The starting design is an antibody Fv that sits against a helical surface of its target, the lysozyme inhibitor LprI-like N-terminal domain-containing protein from Enterobacterales.

Target sequence: MKKILIICLFSFAVSAREECNTITSSDQAHLCSFQKKDEISARLNKEYHLYINEIKKSYSSDVKLGNKLLDKVHLAQSEWMAYMNASCDIYAFQIEENSKSHTLAINHCVSEMSEKRIKEIAKMIENI

Starting design: VH: EVQLVESGGGLVQPGGSLRLSCAASGFTFSIYGMNWVRQAPGKGLEWVGQISTSRNSYTTHYAESVKGRFTISRDDSKNSLYLQMNSLKTEDTAVYYCARLLSFYSGIDDYWGQGTTVTVSS VL: DIVMTQTPLSLSVTPGQPASISCKSSQSLLNFFEQNQLNWVLQKPGQSPQRLIVEASRRDSGVPDRFSGSGSGTDFTLKISRVEAEDVGVYYCMQSKNLFTFGQGTKLEIK

Computed backbone of the complex, before any changes:
């Protein structure tokens, strides 16, 4: 326990995290929907930065052209986020807005659309 | 190359007005929110305000210290950002920077102009 | 409003020695997408500000790897592993989660 407490961050992360493999309550489902959305959002952010960095590398000898592409990538991601928010509002339209069920539906929709966006960005990276 | 070039600074009396301009080149100006940041002599940086894009209906936001006195506008056809300063105070004396600052998926570069000096003095 | 507090406000460092600057925010800077909306900005003497670090820890292009950023949520640190003469200037943390707010700045000088 004494040495494990010095390595506490790893042990705390493992033992304190909500178990989401088997969901048995509405409070657990609600918490787990945030955990999943947070994990996928971090993966999307990582993939987006990888795309930006690969463009900068590939266009290091023609910075003007690289910047034009970066402008288009920025616009595409901004428009995708707006599209995602609107789509998830549609997805959750029939659920009471102040309910845990509404939040769960939004988090699920965001998770699903973010997962698809990660794959789209990965394909764009291949085509550099 | 990206350039942001401010102009319109000068000496003005307290209670007076001044209009700053910023000319942008080297990037697609219309798709970025634009900011004014100032720096009083010997002091740190202070954000003044922002104007969004046409997609967000050119919504503006201001620091509390300038709200009601300063107005930010843009003309996307001229790649230009403006700051209208009214009811100027001696505390508004500063170098004013035009800046492209990012708040969302910010892996691309920020850009700053060279600044223009405003002196509010009787 | 998000308040940004830097410590120290000034540093005097012998060349080749490390430097460390702390920045604390009054609110978490993690956004909905798990991005730390914290930036480090350097203003060298007589120059316009320039961004060094984005998202707490990501160096901008052309920034030497002796600069590193760390932290998450409310507590952030900028480290310079070996200070060089060209590093003199004022370092600001800047939050970008809700509009923009700067810390007070940390003046770095060479002894």
């Amino acid at each position: 326990m004494k040495k494990i407490l010095i390595i506490c961050l790893f042990s705390f992360a493992v033992s304190a995290r909500e178990e989401c493999n088997t969901i048995t309550s509405s409070d657990q489902a609600h918490l787990c929907s945030f955990q999943k959305k947070d994990e996928i959002s971090a993966r999307l952010n990582k993939e987006y930065h990888l795309y930006i960095n690969e463009i900068k590398k590939s266009y290091s000898s023609d910075v003007k052209l690289g910047n034009k592409l970066l402008d288009k990538v920025h616009l595409a991601q901004s428009e995708w986020m707006a599209y995602m928010n609107a789509s998830c509002d549609i997805y959750a339209f029939q659920i009471e807005e102040n309910s845990k069920s509404h939040t769960l539906a939004i988090n699920h929709c965001v998770s699903e659309m973010s997962e698809k966006r990660i794959k789209e960005i990965a394909k764009m990276i291949e085509n550099i | 190359e990206v350039q942001l070039v401010e102009s319109g600074g000068g000496l003005v009396q307290p209670g007076g007005s001044l209009r700053l301009s910023c000319a942008a080149s080297g990037f697609t100006f219309s798709i970025y929110g634009m900011n004014w940041v100032r720096q009083a002599p010997g002091k740190g940086l202070e954000w003044v305000g922002q104007i969004s894009t046409s997609r967000n209906s050119y919504t503006t936001h201001y620091a509390e210290s300038v709200k009601g006195r300063f107005t930010i506008s843009r003309d996307d056809s001229k790649n230009s950002l403006y700051l209208q300063m009214n009811s100027l105070k001696t505390e508004d004396t500063a170098v004013y920077y035009c800046a492209r600052l990012l708040s969302f998926y910010s892996g691309i570069d920020d850009y700053w102009g060279q600044g223009t000096t405003v002196t509010v003095s009787s | 409003d998000i308040v940004m507090t830097q410590t120290p406000l000034s540093l005097s460092v012998t060349p080749g020695q490390p430097a460390s600057i702390s920045c604390k925010s009054s609110q978490s800077l993690l956004n909905f997408f798990e991005q730390n909306q914290l930036n480090w900005v350097l203003q060298k003497p007589g120059q316009s500000p320039q961004r060094l670090i984005v998202e707490a820890s990501r160096r901008d292009s052309g920034v030497p790897d002796r600069f590193s950023g760390s932290g998450s949520g409310t507590d952030f640190t900028l480290k310079i592993s070996r200070v060089e003469a060209e590093d003199v200037g004022v370092y600001y943390c800047m939050q970008s989660k809700n509009l923009f707010t700067f810390g007070q700045g940390t003046k770095l000088e060479i002894k």

With residues numbered sequentially along each chain, heavy-chain T28 and Y32 hydrogen-bond to the target's D71, while heavy-chain R55 and D109 form salt bridges with its E79 and K56. In CDR-H3, heavy-chain F104, Y105 and I108 lie across a patch that includes target Y48, I52, L70 and M81. Light-chain CDR-L1 covers the target around K37, D38 and N45, and CDR-L2 reaches its H49. Every structure here is generated by a model, and every binding effect is predicted from those structures rather than measured. Each round mutates the parent sequence, meaning the best design so far.

Q: Hypothetically, would heavy-chain Y105P make this antibody worse or better at binding the target?

A: Far better, by prediction. The tyrosine rests against target Y48 and Q77. Proline keeps both and adds H74, S78 and M81, although heavy-chain G107 loses its backbone hydrogen bond to target K56 and light-chain F33 leaves target M81. The compact ring may stiffen CDR-H3 and let it settle closer to the helices. Y105P joins the parent sequence.

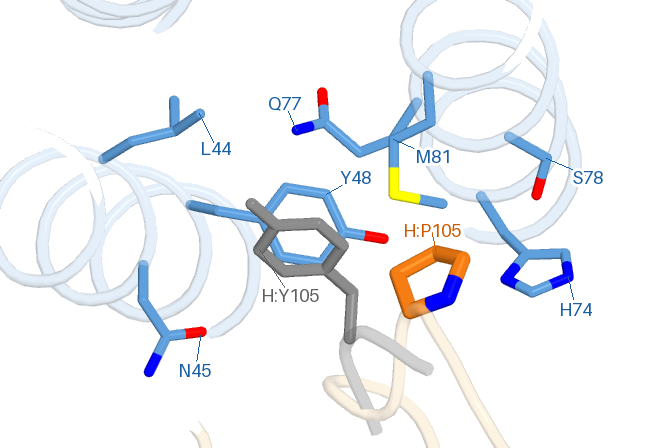
Heavy-chain Y105P, with the old side chain in gray, the new one in orange, and target residues including Y48, H74, Q77, S78 and M81 in blue. Only one of the repeated predictions is pictured each time, with dashes for its possible hydrogen bonds; some don't hold up in repeat predictions, and the text doesn't count them.

Q: What is the expected binding outcome of heavy-chain F104W?

A: Probably little change. The phenylalanine leans on target M81, and tryptophan holds that contact while extending to N45. There seems to be room for a larger ring but no clear reward for it, so F104 stays.

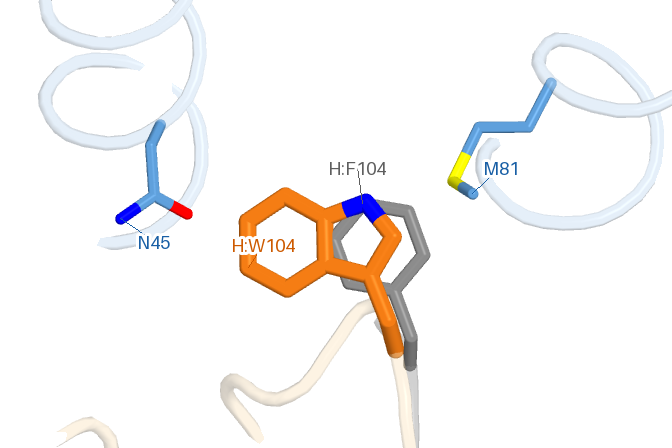
Heavy-chain F104W beside target N45 and M81.

Q: Is heavy-chain P105I/G107W predicted to be affinity-enhancing, affinity-reducing or affinity-neutral?

A: Strongly affinity-reducing in the prediction. In the parent sequence, P105 is broadly engaged and G107 only grazes target Y48, H49 and I52. The variant cannot be placed reliably on the target, so its contacts are unknown and neither mutation can be blamed alone. Both are dropped.

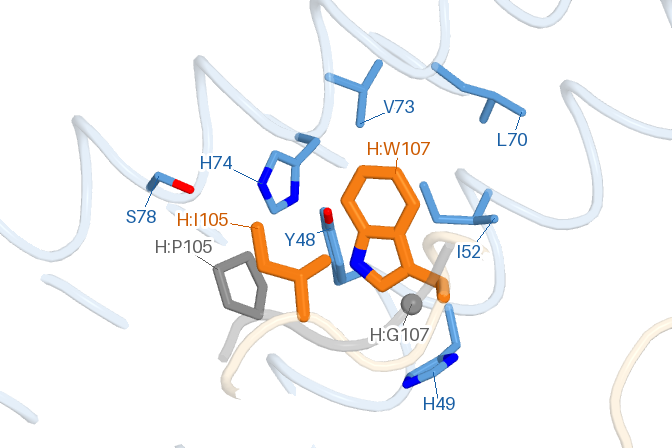
Heavy-chain P105I/G107W laid onto the parent's pose, near target Y48, H49, I52, H74 and S78.

Q: Does the heavy-chain G107V variant gain or lose affinity for the target?

A: It is predicted to lose a great deal. Glycine skims target Y48, H49 and I52, whereas valine yields no trustworthy bound arrangement to inspect. Plausibly the loop needs glycine's small size or its unusual backbone freedom here. G107 stays.

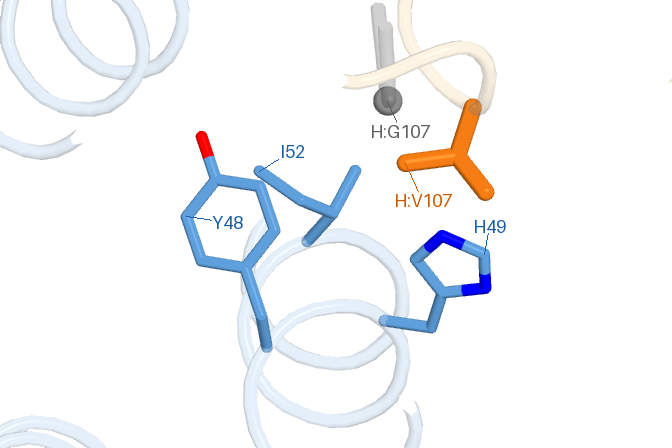
Heavy-chain G107V with target Y48, H49 and I52.

Q: Would heavy-chain D109Q make binding worse or better?

A: Much worse, the model predicts. Aspartate forms a salt bridge with target K56, which neutral glutamine cannot do. The variant's placement is too uncertain to read contacts from, but the missing charge is a reasonable suspect. The parent sequence keeps D109.

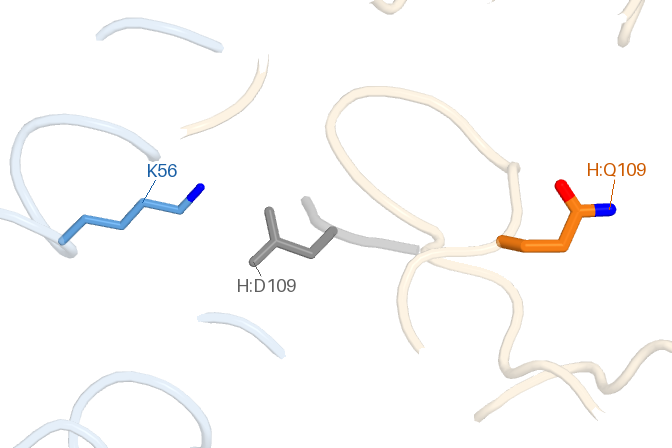
Heavy-chain D109Q laid onto the parent's pose, next to target K56.

Q: What should we expect from light-chain Q35M/R58Y?

A: Probably improved binding. Q35 hydrogen-bonds to target N45, and methionine gives up that bond to lie against both A42 and N45. At light-chain 58, tyrosine rests on target H49 as arginine does. Elsewhere, heavy-chain F104 gains target N45 and light-chain F33 regains M81, while heavy-chain P105 leaves H74 and S78 and light-chain E55 stops pressing against H49.

Methionine's flexible, nonpolar chain may suit the small hydrophobic surface of A42, though this round cannot separate the mutations. Both carry forward.

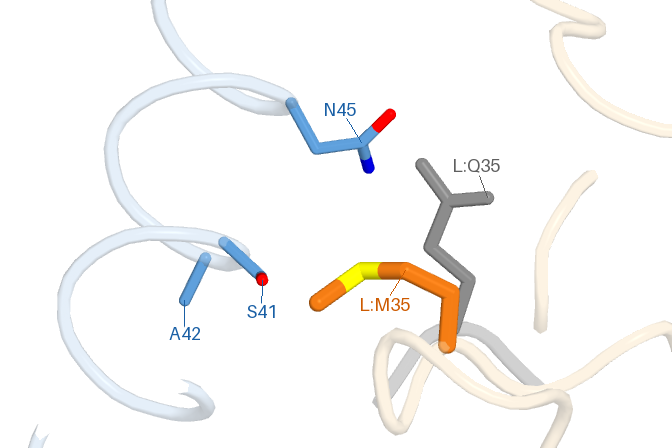
Light-chain Q35M alongside target S41, A42 and N45.

Q: How would you categorise heavy-chain R55G/G107K: affinity-enhancing, affinity-reducing or affinity-neutral?

A: Affinity-reducing, by a large computed margin. Glycine at 55 gives up the salt bridge to target E79 and makes no lasting contact in its place. Lysine at 107 hydrogen-bonds to target H49 and presses on H49 and I52, which glycine only brushes. The lost bridge, the lost glycine or both could be responsible, and neither mutation is kept.

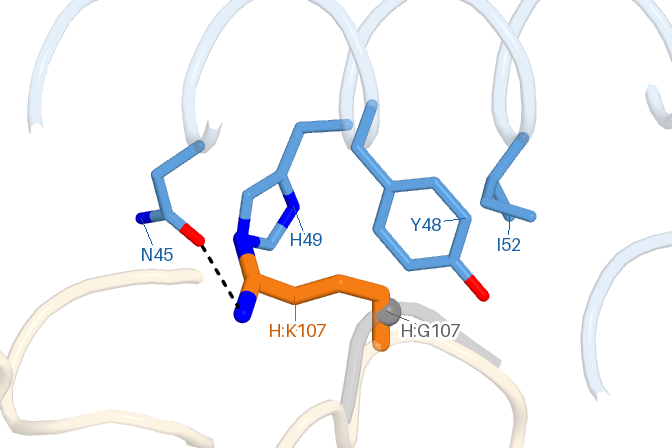
Heavy-chain G107K among target N45, Y48, H49 and I52.

Q: Is affinity gained or lost with heavy-chain I108F?

A: Predicted affinity falls sharply. Both side chains meet target I52, L70 and H74, but with phenylalanine, heavy-chain I31 loses target L75 and heavy-chain F104 loses N45. The larger, flat ring may fit this hydrophobic patch poorly and nudge other loops out of place. I108 remains.

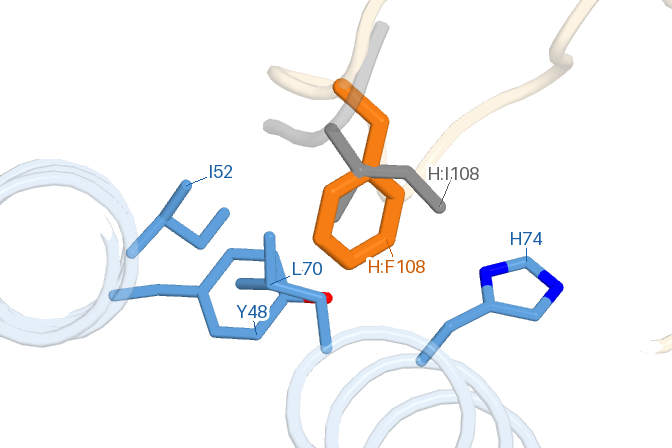
Heavy-chain I108F with target Y48, I52, L70 and H74.

Q: Hypothetically, is heavy-chain F27Y/G107W a worse binder or a better one?

A: A far worse one, as modelled. Either ring at 27 hardly reaches target D71. Tryptophan at 107 lies against target H49, and heavy-chain F104 loses N45. The earlier valine result makes 107 the likelier culprit, but F27Y is not tested alone. The parent sequence is unchanged.

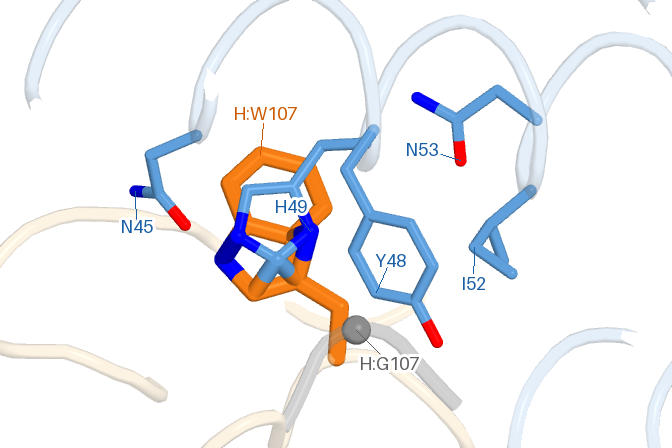
Heavy-chain G107W near target N45, Y48, H49, I52 and N53.

Q: What is the expected outcome of G107H/M35L, in the heavy chain and light chain respectively?

A: Probably diminished binding. Histidine adds hydrogen bonds to target N45 and H49, while leucine keeps N45 but loses A42. Light-chain F33 gains target V110, yet light-chain E55 loses its hydrogen bond to H49, and heavy-chain F104 and P105 lose N45 and Y48 respectively. The new bonds seem to come at the expense of existing contacts, and the pair is set aside.

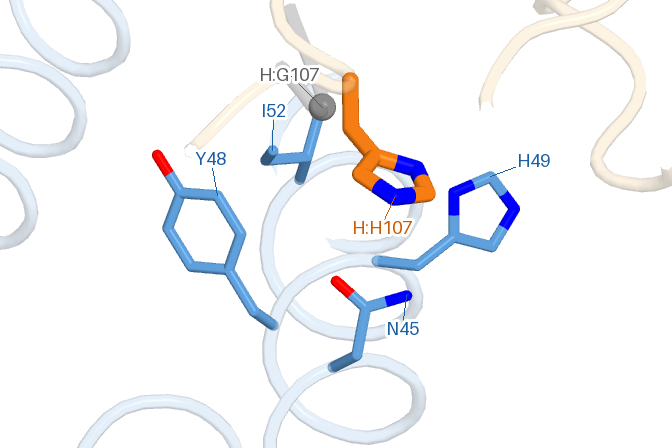
Heavy-chain G107H beside target N45, Y48, H49 and I52.

Q: Does light-chain E34A count as affinity-enhancing, affinity-reducing or affinity-neutral?

A: It is predicted to be affinity-enhancing. Glutamate puts a negative charge close to the target's negative D38. Alanine still touches D38 but carries no charge, so the gain likely comes from relieving repulsion. E34A enters the parent sequence.

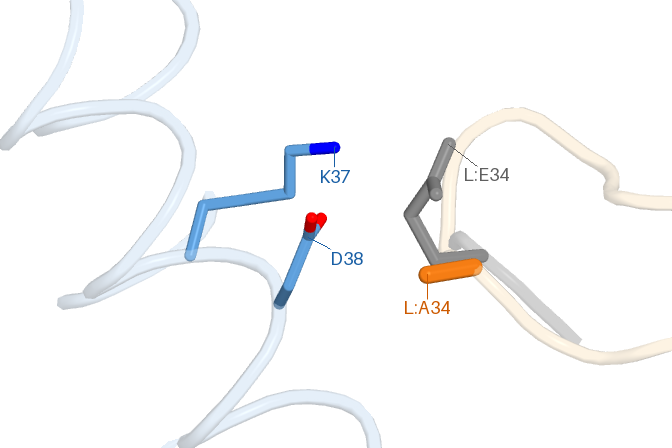
Light-chain E34A next to target K37 and D38.

Q: Does light-chain F33H gain or lose affinity?

A: Neither, as computed affinity is about the same. Phenylalanine lies against target S41, M81 and M84. Histidine keeps S41 and M81, adds a hydrogen bond to S41 and lets go of M84. The polar gain may offset the hydrophobic loss, and F33 stays.

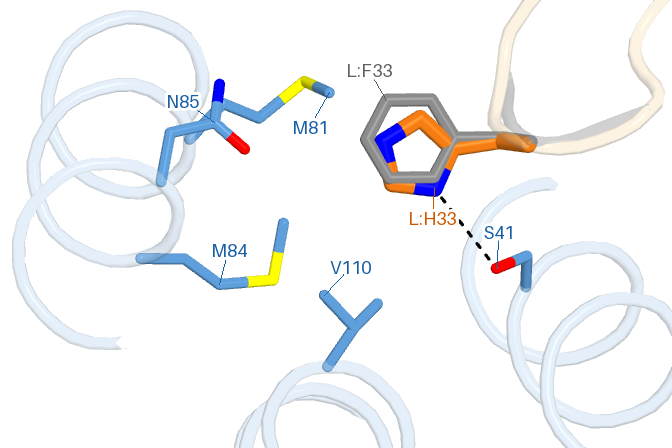
Light-chain F33H with target S41, M81, M84, N85 and V110.

Q: Would binding be worse or better with heavy-chain G26Q/I31Y?

A: The prediction is neither better nor worse. Position 26 stays at the fringe, with glycine brushing target N67 and glutamine brushing K64 and N67. Tyrosine at 31 preserves isoleucine's contacts with target D71 and L75 and adds a backbone hydrogen bond to H74. The contacts do not explain why that bond brings no clear benefit. Neither mutation carries forward.

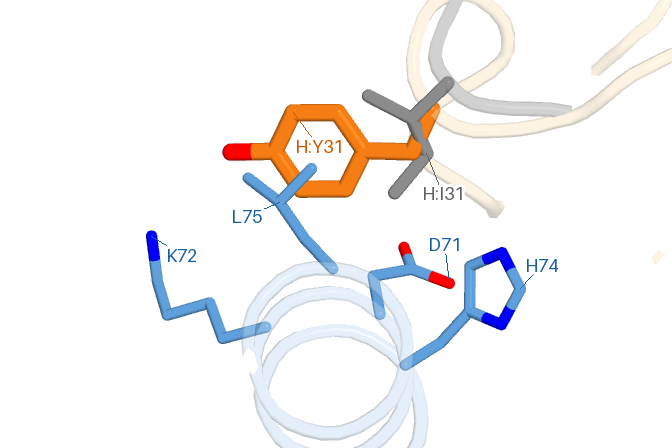
Heavy-chain I31Y alongside target D71, K72, H74 and L75.

Q: What binding outcome is expected for heavy-chain I31V/F104P?

A: Probably weaker binding. The shorter valine keeps target L75 but loses D71. Proline scarcely reaches target M81, where phenylalanine covers both M81 and N45. Heavy-chain P105 recovers target H74 and S78, while light-chain M35 loses A42. Reduced packing at either mutated site could explain the decline, and the parent sequence stands.

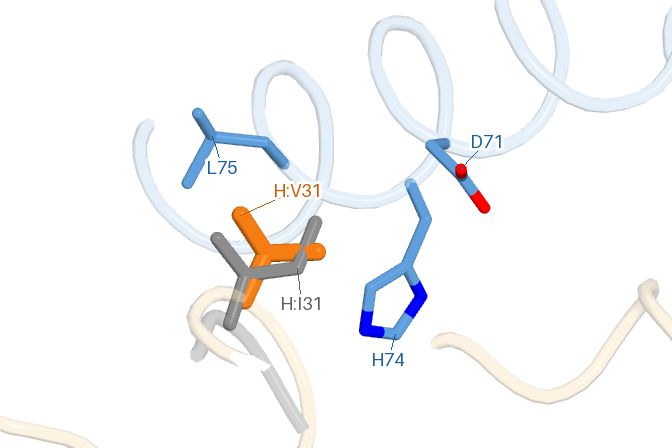
Heavy-chain I31V near target D71, H74 and L75.

Q: Is light-chain Y58R affinity-enhancing, affinity-reducing or affinity-neutral?

A: Roughly affinity-neutral, by prediction. Tyrosine rests on target H49, and the restored arginine does so too while hydrogen-bonding to it. Since undoing R58Y changes little, Q35M probably supplies most of that pair's earlier gain. Y58 is retained.

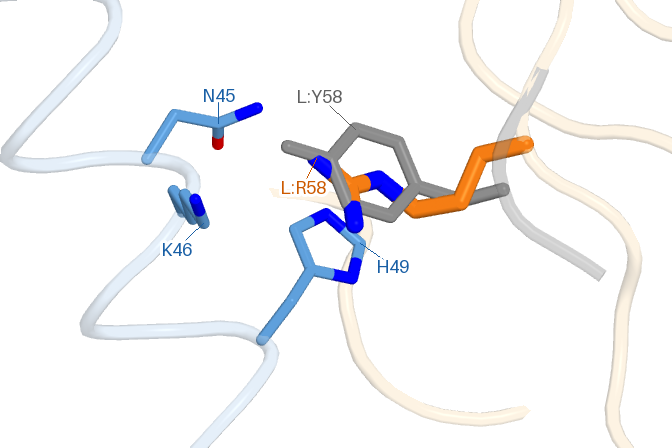
Light-chain Y58R with target N45, K46 and H49.

The best design overall combines heavy-chain Y105P with light-chain E34A/Q35M/R58Y. It is predicted to bind far better than the starting design, and its interface is modelled with confidence.

Final design: VH: EVQLVESGGGLVQPGGSLRLSCAASGFTFSIYGMNWVRQAPGKGLEWVGQISTSRNSYTTHYAESVKGRFTISRDDSKNSLYLQMNSLKTEDTAVYYCARLLSFPSGIDDYWGQGTTVTVSS VL: DIVMTQTPLSLSVTPGQPASISCKSSQSLLNFFAMNQLNWVLQKPGQSPQRLIVEASYRDSGVPDRFSGSGSGTDFTLKISRVEAEDVGVYYCMQSKNLFTFGQGTKLEIK

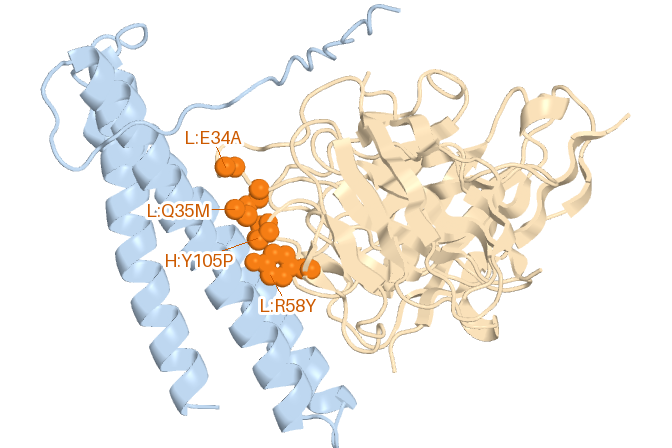
The final complex, with the target in pale blue, the binder in pale orange and the side chains that differ from the start as orange spheres.

So what does this target want from a binder? The predictions favor a closely fitted CDR-H3: proline at heavy-chain 105 against target Y48, Q77 and M81, glycine at 107, isoleucine at 108 against target I52, L70 and H74, and aspartate at 109 opposite target K56. Heavy-chain 104 accepts either phenylalanine or tryptophan. Around this core, the best design keeps heavy-chain T28 and Y32 hydrogen-bonded to target D71 and heavy-chain R55 paired with E79, though none of these is tested alone.

On the light chain, the predictions favor a small, uncharged residue at 34 and probably methionine at 35, beside target A42 and N45. Light-chain 33 tolerates phenylalanine or histidine, and 58 takes tyrosine or arginine.

They disfavor a negative charge beside target D38, a neutral replacement for heavy-chain D109 and a bulky ring at heavy-chain 108. Every variant that replaces heavy-chain G107 is also predicted to bind worse, even when the new side chain makes hydrogen bonds, so that glycine looks worth keeping despite its faint contact with the target.